The target is a helix-turn-helix transcriptional regulator from Gammaproteobacteria.

Target sequence: MATLTTNIRFIRLPEVIRTSGLSRSQIYRLCASGHFPQSVKLGEATAAWVEAEIQQWCAAQVAARNEQEAA

Starting antibody Fv, numbered sequentially along each chain: VH: QVQLVQSGAEVKKPGASVKVSCKASGYTFTRAPIHWVRQAPGQGLEWMGWINILFDVTNYAQKVQGRVTMTADTSTSTAYMDLRSLRSDDTAVYYCARTDESGTLLVWGQGTTVTVSS VL: DIVMTQTPLSLSVTPGQPASISCKSSQSLLGIDLIPFLYWYLQKPGQPPQLLIYEGSNRASGVPDRFSGSGSGTDFTLKISRVEAEDVGIYYCMQLYQPPLTFGQGTKVEIK

Structure prediction before any mutation:
């Protein structure tokens, strides 16, 4: 993943919820179990996610549905 | 069906390393993390860590931090747990497990017995 | 680390009788949605663990309705309404609230 530093966009939890369709509790469960992209701590009480990773996770869910359908 | 099939039993001496494999089938390997959990003889379950294969990110239990490396080979759909500097108290059955869509540890491998003795 | 404490550590049960297992966590496992990060597993002799109850009270697919989970916050209970021979094994509670994921010590259930 070269050059991500020039194209990185951080999004906060409300946008993560809107983008993923997951609830806050689901997001934290999936982070704890390693199933969801990990947050980046931007300050002592500030967590954000890399937008590209959230999009990639969402794309993986769509791909999983398509593979189930094809089977 | 989703299956996790682990490598066979190992006998090792203190100070050696062991690498346990976990071959996944029946699902897209990169879409669920693999956890490693061990169980010493007559003891309970101890979580060792997970690997998120899609992002190649790991999270290790503090007790094994520095001695463990979890990796995955997407071309063979196989996860690996490498434990170094083995001690007698590393004798255990080692399980791999994958999460379902909710993050719950649902599918477990059959276990790999690792015996560390002089 | 969240400490999970199970009681009792061993149960000997007459077939057809109920069994009850307690799990207490060192801190609340309750999510903001009021759904607990608490799971129950059964490990039958010589087998890997299998999921029985997820999120405090939901039975996993294929688990008989004689198994039920209850509780909130820090105090959780697994009940087996009528113990059968196939229920023999070690029961573990586990928390998914935060890493490291931790298990209770286990409760061995035997038939007497």
């Amino acid at each position: 993943m070269a050059t991500l530093t020039t194209n990185i966009r951080f999004i906060r939890l409300p946008e993560v919820i809107r983008t993923s369709g997951l609830s806050r509790s689901q997001i934290y469960r999936l982070c704890a179990s390693g199933h969801f992209p990990q947050s980046v701590k931007l300050g002592e009480a500030t967590a954000a996610w890399v937008e590209a990773e959230i999009q990639q996770w969402c794309a993986a869910q769509v791909a999983a549905r398509n593979e189930q359908e094809a089977a | 069906q989703v299956q996790l099939v682990q490598s066979g039993a190992e006998v090792k001496k203190p100070g050696a390393s062991v690498k346990v494999s976990c071959k996944a089938s029946g699902y897209t390997f990169t879409r669920a993390p693999i956890h490693w959990v061990r169980q010493a003889p007559g003891q309970g379950l101890e979580w060792m860590g997970w690997i998120n294969i899609l992002f190649d990110v790991t999270n290790y239990a503090q007790k094994v931090q520095g001695r463990v490396t979890m990796t995955a080979d997407t071309s063979t759909s196989t996860a690996y747990m490498d434990l170094r500097s083995l001690r007698s108290d590393d004798t255990a059955v080692y399980y791999c497990a994958r999460t379902d869509e909710s993050g719950t540890l649902l599918v477990w491998g059959q276990g790999t017995t690792v015996t560390v003795s002089s | 680390d969240i400490v999970m404490t199970q009681t009792p550590l061993s149960l000997s049960v007459t077939p057809g009788q109920p069994a009850s297992i307690s799990c207490k966590s060192s801190q609340s496992l309750l999510g903001i949605d009021l759904i607990p990060f608490l799971y129950w597993y059964l490990q039958k002799p010589g087998q890997p663990p299998q999921l029985l109850i997820y999120e405090g009270s939901n039975r996993a697919s294929g688990v008989p309705d004689r198994f039920s989970g209850s509780g909130s916050g820090t105090d959780f209970t697994l009940k087996i309404s009528r113990v059968e021979a196939e229920d023999v094994g070690i029961y573990y509670c586990m928390q998914l609230y935060q890493p490291p994921l931790t298990f209770g010590q286990g409760t061995k259930v035997e038939i007497k």

Every gain, loss or lack of change described here, like every structure, is a computed estimate rather than a measurement.

## Mutant 1

We begin with H:His35Phe + H:Ser102Gly, and get a predicted loss. H: and L: mark the binder's heavy and light chains, while target residues have no prefix. These swaps remove polar side chains from CDR-H1 and CDR-H3, but neither design can be placed reliably on the target, so contacts offer no explanation. The start remains the running best.

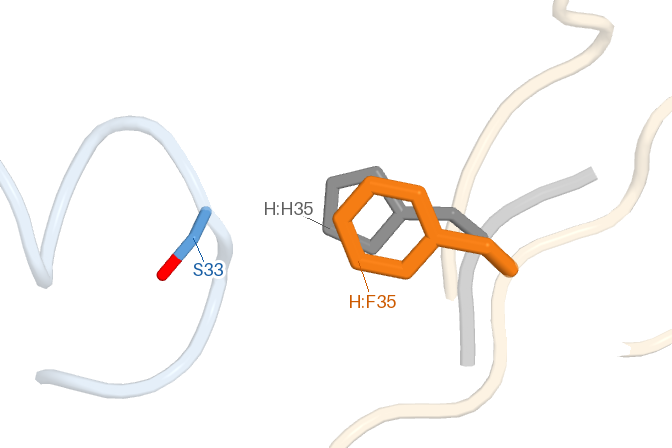
H:His35Phe near target Ser33, with the old side chain gray, the new one orange and target residues blue. Only one of the repeated predictions is pictured each time, with dashes for its possible hydrogen bonds; the description keeps to bonds found in a majority of the models.

## Mutant 2

L:Ile32Val + L:Phe37Ile leaves the prediction essentially unchanged. Both CDR-L1 side chains become smaller while staying hydrophobic. The binding geometry remains uncertain, and we keep neither swap.

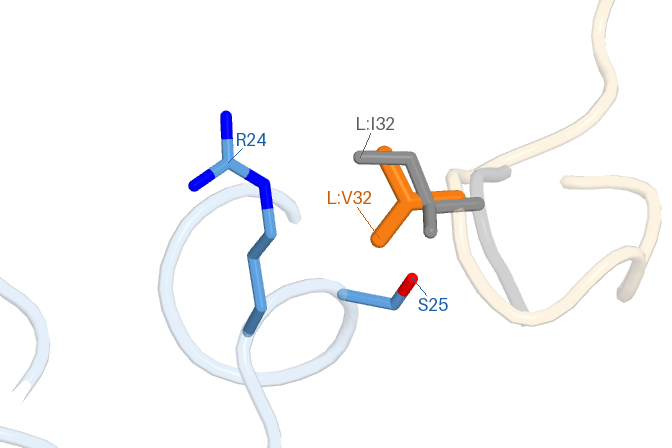
L:Ile32Val beside target Arg24 and Ser25.

## Mutant 3

With H:Pro33Val + L:Phe37Trp, we see a predicted loss. CDR-H1 gives up a rigid proline and CDR-L1 takes a larger ring. Without a trustworthy complex we cannot say which matters, and we stay with the start.

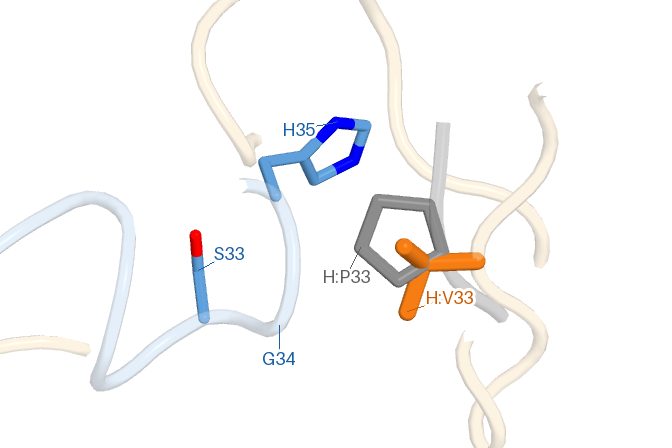
H:Pro33Val with target Ser33, Gly34 and His35.

## Mutant 4

H:Ala32Tyr + L:Tyr97Arg comes out about level with the running best. We do, however, have contacts to read: the new tyrosine rests against His35 in a target loop, while the arginine in CDR-L3 only grazes target Ala32. This mutant is not carried forward.

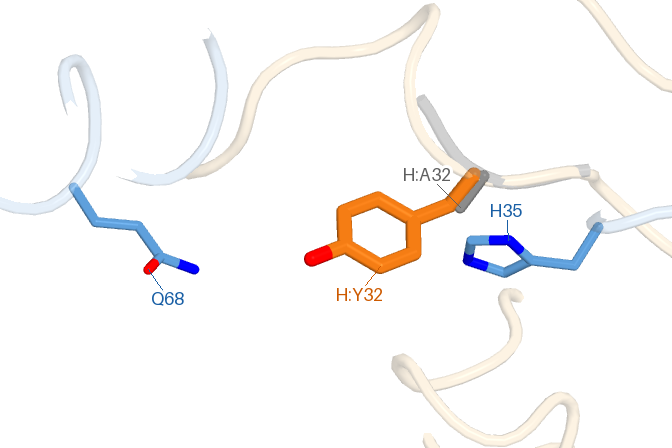
H:Ala32Tyr near target His35 and Gln68.

## Mutant 5

H:Arg31Phe + H:Ala32Tyr brings a predicted gain and becomes the running best. The tyrosine again meets target His35, and the phenylalanine lies across Ala60, Ala63 and Ala64 on a target helix. Those small methyl side chains offer a nonpolar surface that plausibly suits a ring better than a charged arginine. Comparison with mutant 4 points toward the phenylalanine, although that mutant's light-chain swap prevents a clean separation.

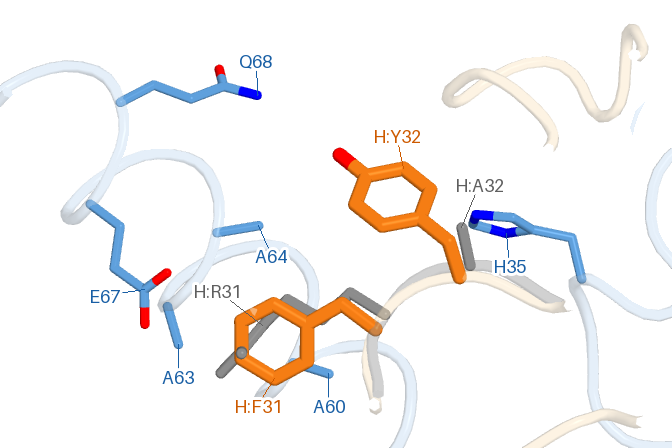
H:Arg31Phe + H:Ala32Tyr with target His35, Ala60, Ala63, Ala64, Glu67 and Gln68.

## Mutant 6

For L:Phe37Trp + L:Leu96Arg, the predicted loss is large. In the running best, L:Phe37 leans on target Arg29, and L:Leu96 covers Ala32 and Ser33 on the same helix. The mutant has no dependable placement. Extra bulk, or a charge forced into a snug contact, could be responsible, and both swaps are dropped.

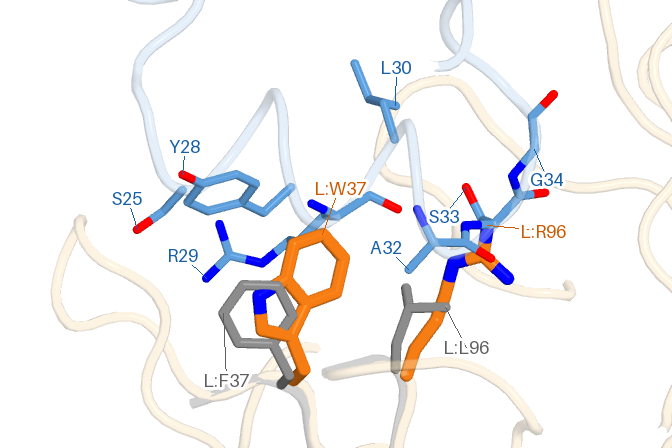
L:Phe37Trp + L:Leu96Arg overlaid on the earlier design's pose, near target Arg29, Ala32 and Ser33.

## Mutant 7

H:Ser102Gly on its own gives a predicted loss, so we keep the serine. Either residue only brushes target Arg29 and Leu30, and the contacts do not explain the difference.

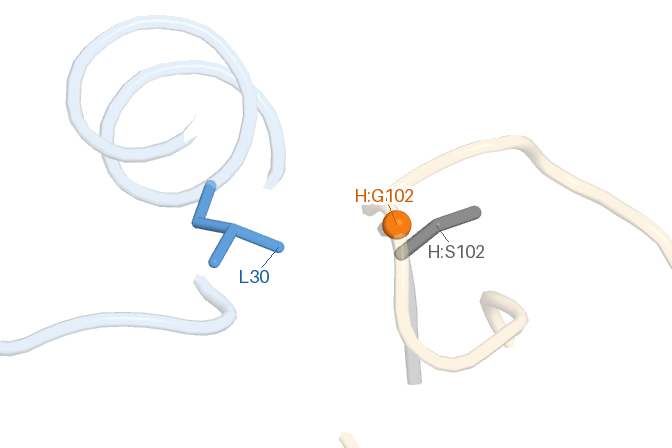
H:Ser102Gly beside target Leu30.

## Mutant 8

H:Thr99Val yields a predicted gain, which we carry forward. The threonine in CDR-H3 only skims target Ser33 and His35, whereas valine settles against His35. The shapes are similar, with a methyl replacing a hydroxyl, so the likely benefit is better nonpolar contact with the histidine ring.

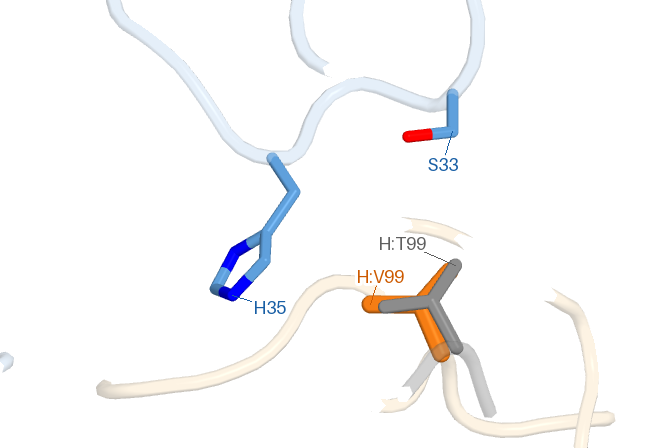
H:Thr99Val with target Ser33 and His35.

## Mutant 9

Next is H:Phe31Gln + L:Asp33Ser, a predicted loss. Glutamine makes a backbone hydrogen bond with target His35 and a hydrogen bond to Gln61, but of the alanine patch it covers only Ala64. Serine keeps a hydrogen bond to target Ser25 while giving up the aspartate's packing and backbone bond there, along with its salt bridge to Arg29. Neighboring L:Ile32 also loses its backbone bond to Ser25. The new polar contacts apparently cannot repay all this, and we keep neither swap.

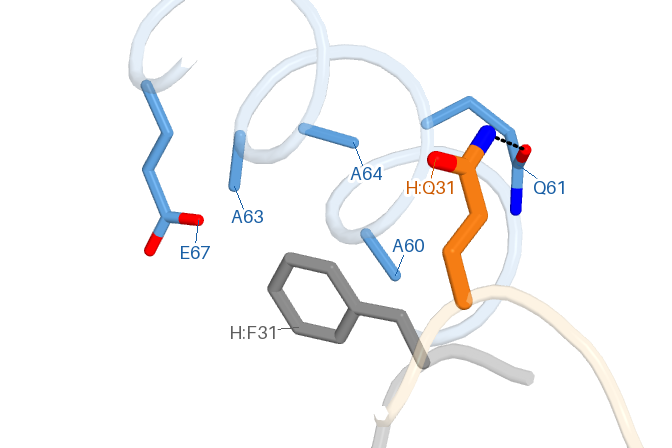
H:Phe31Gln among target Ala60, Gln61, Ala63, Ala64 and Glu67.

## Mutant 10

H:Trp50Tyr + H:Phe55Val produces a large predicted loss and is set aside. Consider what these CDR-H2 rings do in the running best. H:Trp50 hydrogen-bonds to the backbone of target Ala32 and lies against Ser33, Gly34 and Gln38. H:Phe55 spans loop residue Pro37 and helix residues Glu53, Gln56 and Trp57. With both made smaller, no reliable complex emerges, suggesting that at least one is an anchor.

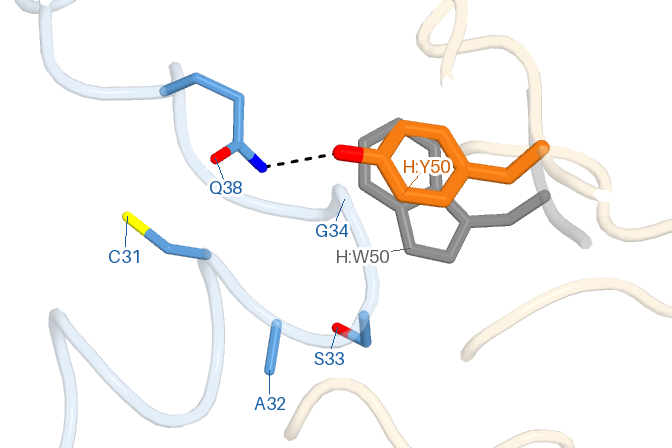
H:Trp50Tyr near target Cys31, Ala32, Ser33, Gly34 and Gln38.

## Mutant 11

From L:Gly31Asp + L:Ile32Ser we get a predicted gain and a new running best. Where glycine hardly reaches target Ser25, aspartate packs against it, hydrogen-bonds to it and forms a salt bridge with Arg29. The serine bonds to Ser25 through its side chain, replacing isoleucine's backbone bond. Meanwhile L:Asp33 trades its backbone bond to Ser25 for a hydrogen bond to Ser23. Polar groups seem to suit this patch of serines and arginine, though we cannot credit either swap alone.

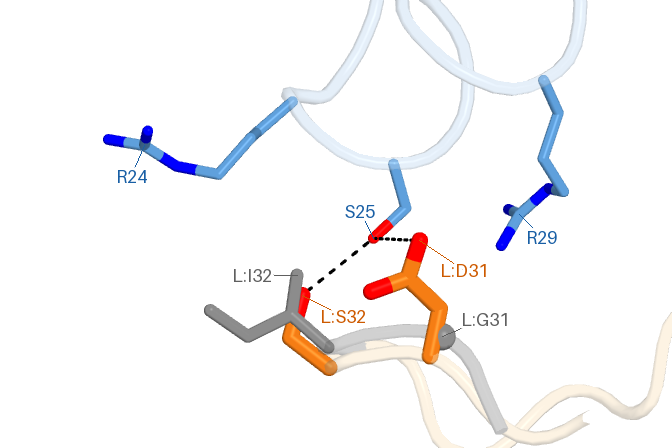
L:Gly31Asp + L:Ile32Ser facing target Arg24, Ser25 and Arg29.

## Mutant 12

L:Ser32His + L:Pro99Phe leads to a steep predicted loss. Beforehand, the serine hydrogen-bonds to target Ser25 and the CDR-L3 proline sits against Ala32. Afterward, the binder cannot be positioned with confidence. Larger rings may crowd the helix, or removing proline may reshape the loop. Both swaps are discarded.

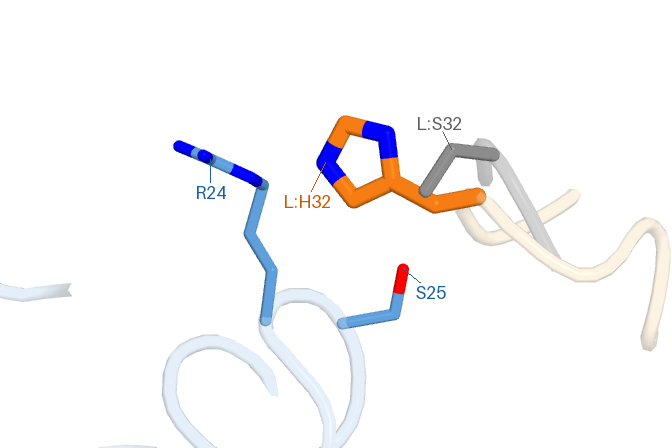
L:Ser32His overlaid on the earlier design's pose, beside target Arg24 and Ser25.

## Mutant 13

The single swap H:Leu54Lys causes a large predicted loss. Leucine in CDR-H2 rests against target Gln56, a modest-looking contact, yet lysine leaves the whole binding geometry uncertain. Perhaps a positive charge is poorly accommodated against this helix. The leucine stays.

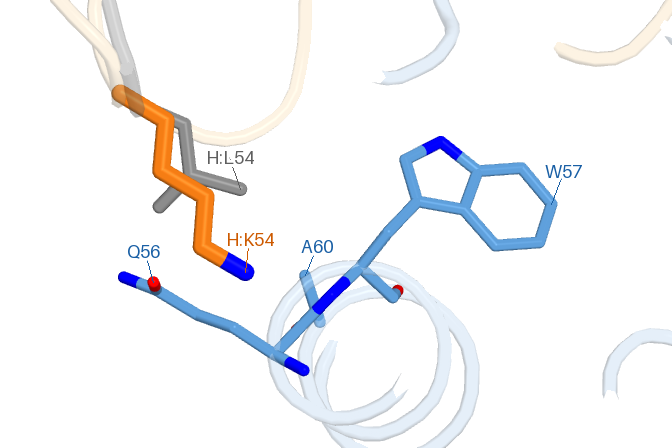
H:Leu54Lys overlaid on the earlier design's pose, with target Gln56, Trp57 and Ala60.

## Mutant 14

Combining H:Phe31Leu + H:Phe55Leu + L:Phe37Asp results in a predicted loss. The leucines stay hydrophobic but cover less: H:Leu31 misses target Ala63, and H:Leu55 misses Glu53 and Trp57. The aspartate replaces packing against Arg29 with a salt bridge. Elsewhere, H:Leu54 adds contacts with Gln56 and Ala60, and the CDR-L1 hydrogen bonds rearrange. Lost aromatic coverage may outweigh the additions, and the running best stands.

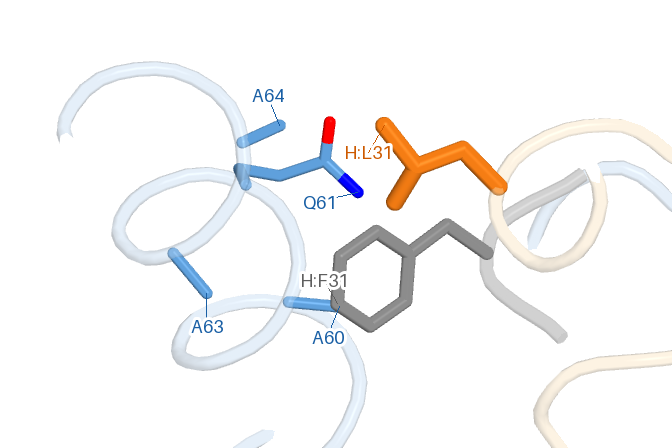
H:Phe31Leu against target Ala60, Gln61, Ala63 and Ala64.

## Mutant 15

H:Ser102Gly + L:Phe37Asn registers a predicted gain, and both swaps are kept. Asparagine hydrogen-bonds to target Arg29, where phenylalanine simply packs, while the glycine remains at the margin near Arg29 and Leu30. L:Asp33 recovers its backbone bond to Ser25 as L:Asp31 loses its hydrogen bond there. Since the glycine alone is unfavorable in mutant 7, asparagine is the likelier contributor, although the surrounding sequence now differs.

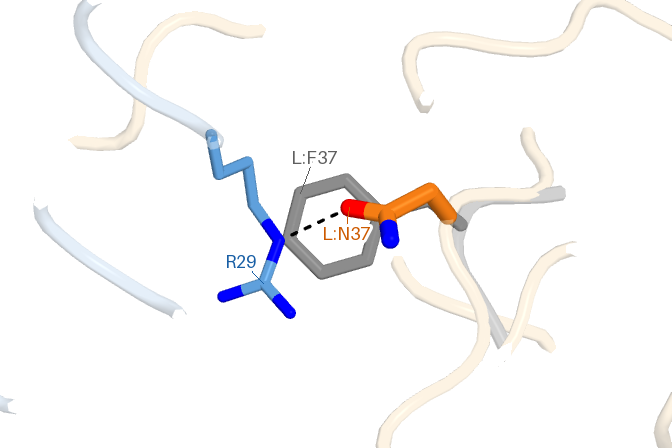
L:Phe37Asn beside target Arg29.

## Mutant 16

With H:Gly103Thr + L:Asp31Gln comes a predicted loss. Threonine presses against target Arg29 and Leu30, where glycine makes only glancing contacts nearby. Glutamine retains packing against Ser25 and extends it to Arg29. H:Phe31 adds a backbone bond with His35, while H:Glu101 loses its hydrogen bond to Gln68. These mixed changes give no clear cause, and we drop the pair.

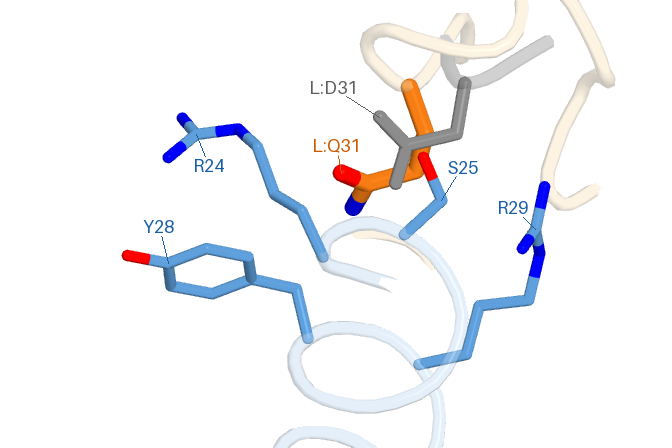
L:Asp31Gln with target Arg24, Ser25, Tyr28 and Arg29.

## Mutant 17

H:Asp100Asn + H:Glu101Asn + L:Asp31Ile delivers a predicted gain and becomes the running best. H:Asn100, like the aspartate, only brushes the target. H:Asn101 gives up the hydrogen bond to Gln68 for faint contacts with Leu30, His35 and Glu69. Isoleucine preserves packing against Ser25, and L:Asp33 adds a hydrogen bond there. Each swap removes a negative charge, so weaker repulsion from the target's Glu67 and Glu69 is one possibility, but the contacts do not settle it.

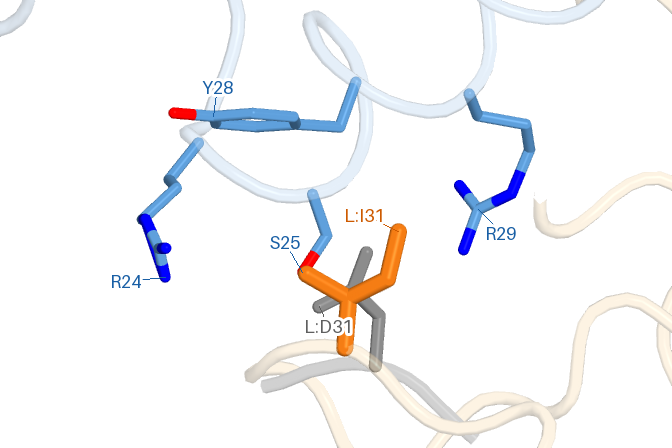
L:Asp31Ile with target Arg24, Ser25, Tyr28 and Arg29.

## Mutant 18

H:Tyr32Asn + H:Gly103Gln shows a predicted loss and is not adopted. Asparagine exchanges ring packing against target His35 for a hydrogen bond, and glutamine reaches Arg29, beyond glycine's faint contacts. Among other shifts, H:Arg98 gains a salt bridge to Glu69, while L:Asp33 loses a hydrogen bond to Ser25 and L:Leu96 leaves Ala32. The missing ring may be costly, or, as in mutant 16, bulk replacing H:Gly103 may disturb the fit.

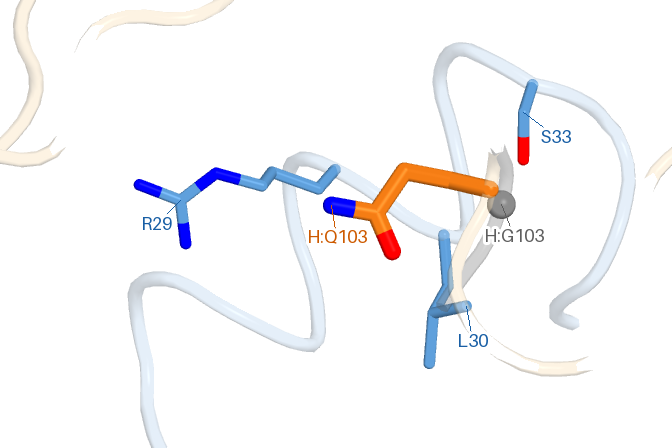
H:Gly103Gln near target Arg29, Leu30 and Ser33.

## The overall best and what the target wants

Mutant 17 is the overall best, with a confidently modelled interface and a large predicted gain over the start. It carries H:Arg31Phe + H:Ala32Tyr + H:Thr99Val + H:Asp100Asn + H:Glu101Asn + H:Ser102Gly + L:Gly31Ile + L:Ile32Ser + L:Phe37Asn.

Its sequence: VH: QVQLVQSGAEVKKPGASVKVSCKASGYTFTFYPIHWVRQAPGQGLEWMGWINILFDVTNYAQKVQGRVTMTADTSTSTAYMDLRSLRSDDTAVYYCARVNNGGTLLVWGQGTTVTVSS VL: DIVMTQTPLSLSVTPGQPASISCKSSQSLLISDLIPNLYWYLQKPGQPPQLLIYEGSNRASGVPDRFSGSGSGTDFTLKISRVEAEDVGIYYCMQLYQPPLTFGQGTKVEIK

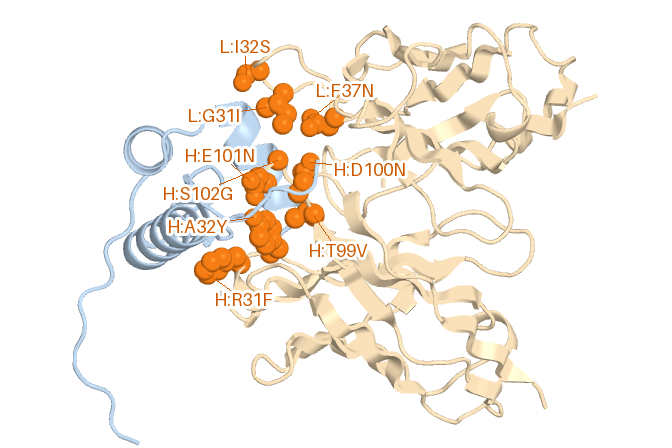
The whole final complex, with the target pale blue, the binder pale orange and side chains that differ from the start as orange spheres.

So what does this target want? On the heavy chain, the predictions favor broad aromatic and nonpolar coverage: H:Phe31 over the alanine patch, H:Tyr32 and H:Val99 against target His35, H:Trp50 beside Ser33 and Gly34, and H:Phe55 between Pro37 and Trp57.

On the light chain, they favor short polar partners for target Ser25 and Arg29, namely L:Ser32, L:Asp33 and L:Asn37, with L:Asp33 and L:Glu55 balancing the arginine's charge. Nonpolar L:Leu96 and L:Pro99 cover target Ala32.

The clearest thing to avoid, by these predictions, is lysine in place of H:Leu54. More tentatively, because the swaps come in combinations, they disfavor shrinking the heavy chain's interface rings, enlarging H:Gly103, and pushing charge or bulk against target Ala32.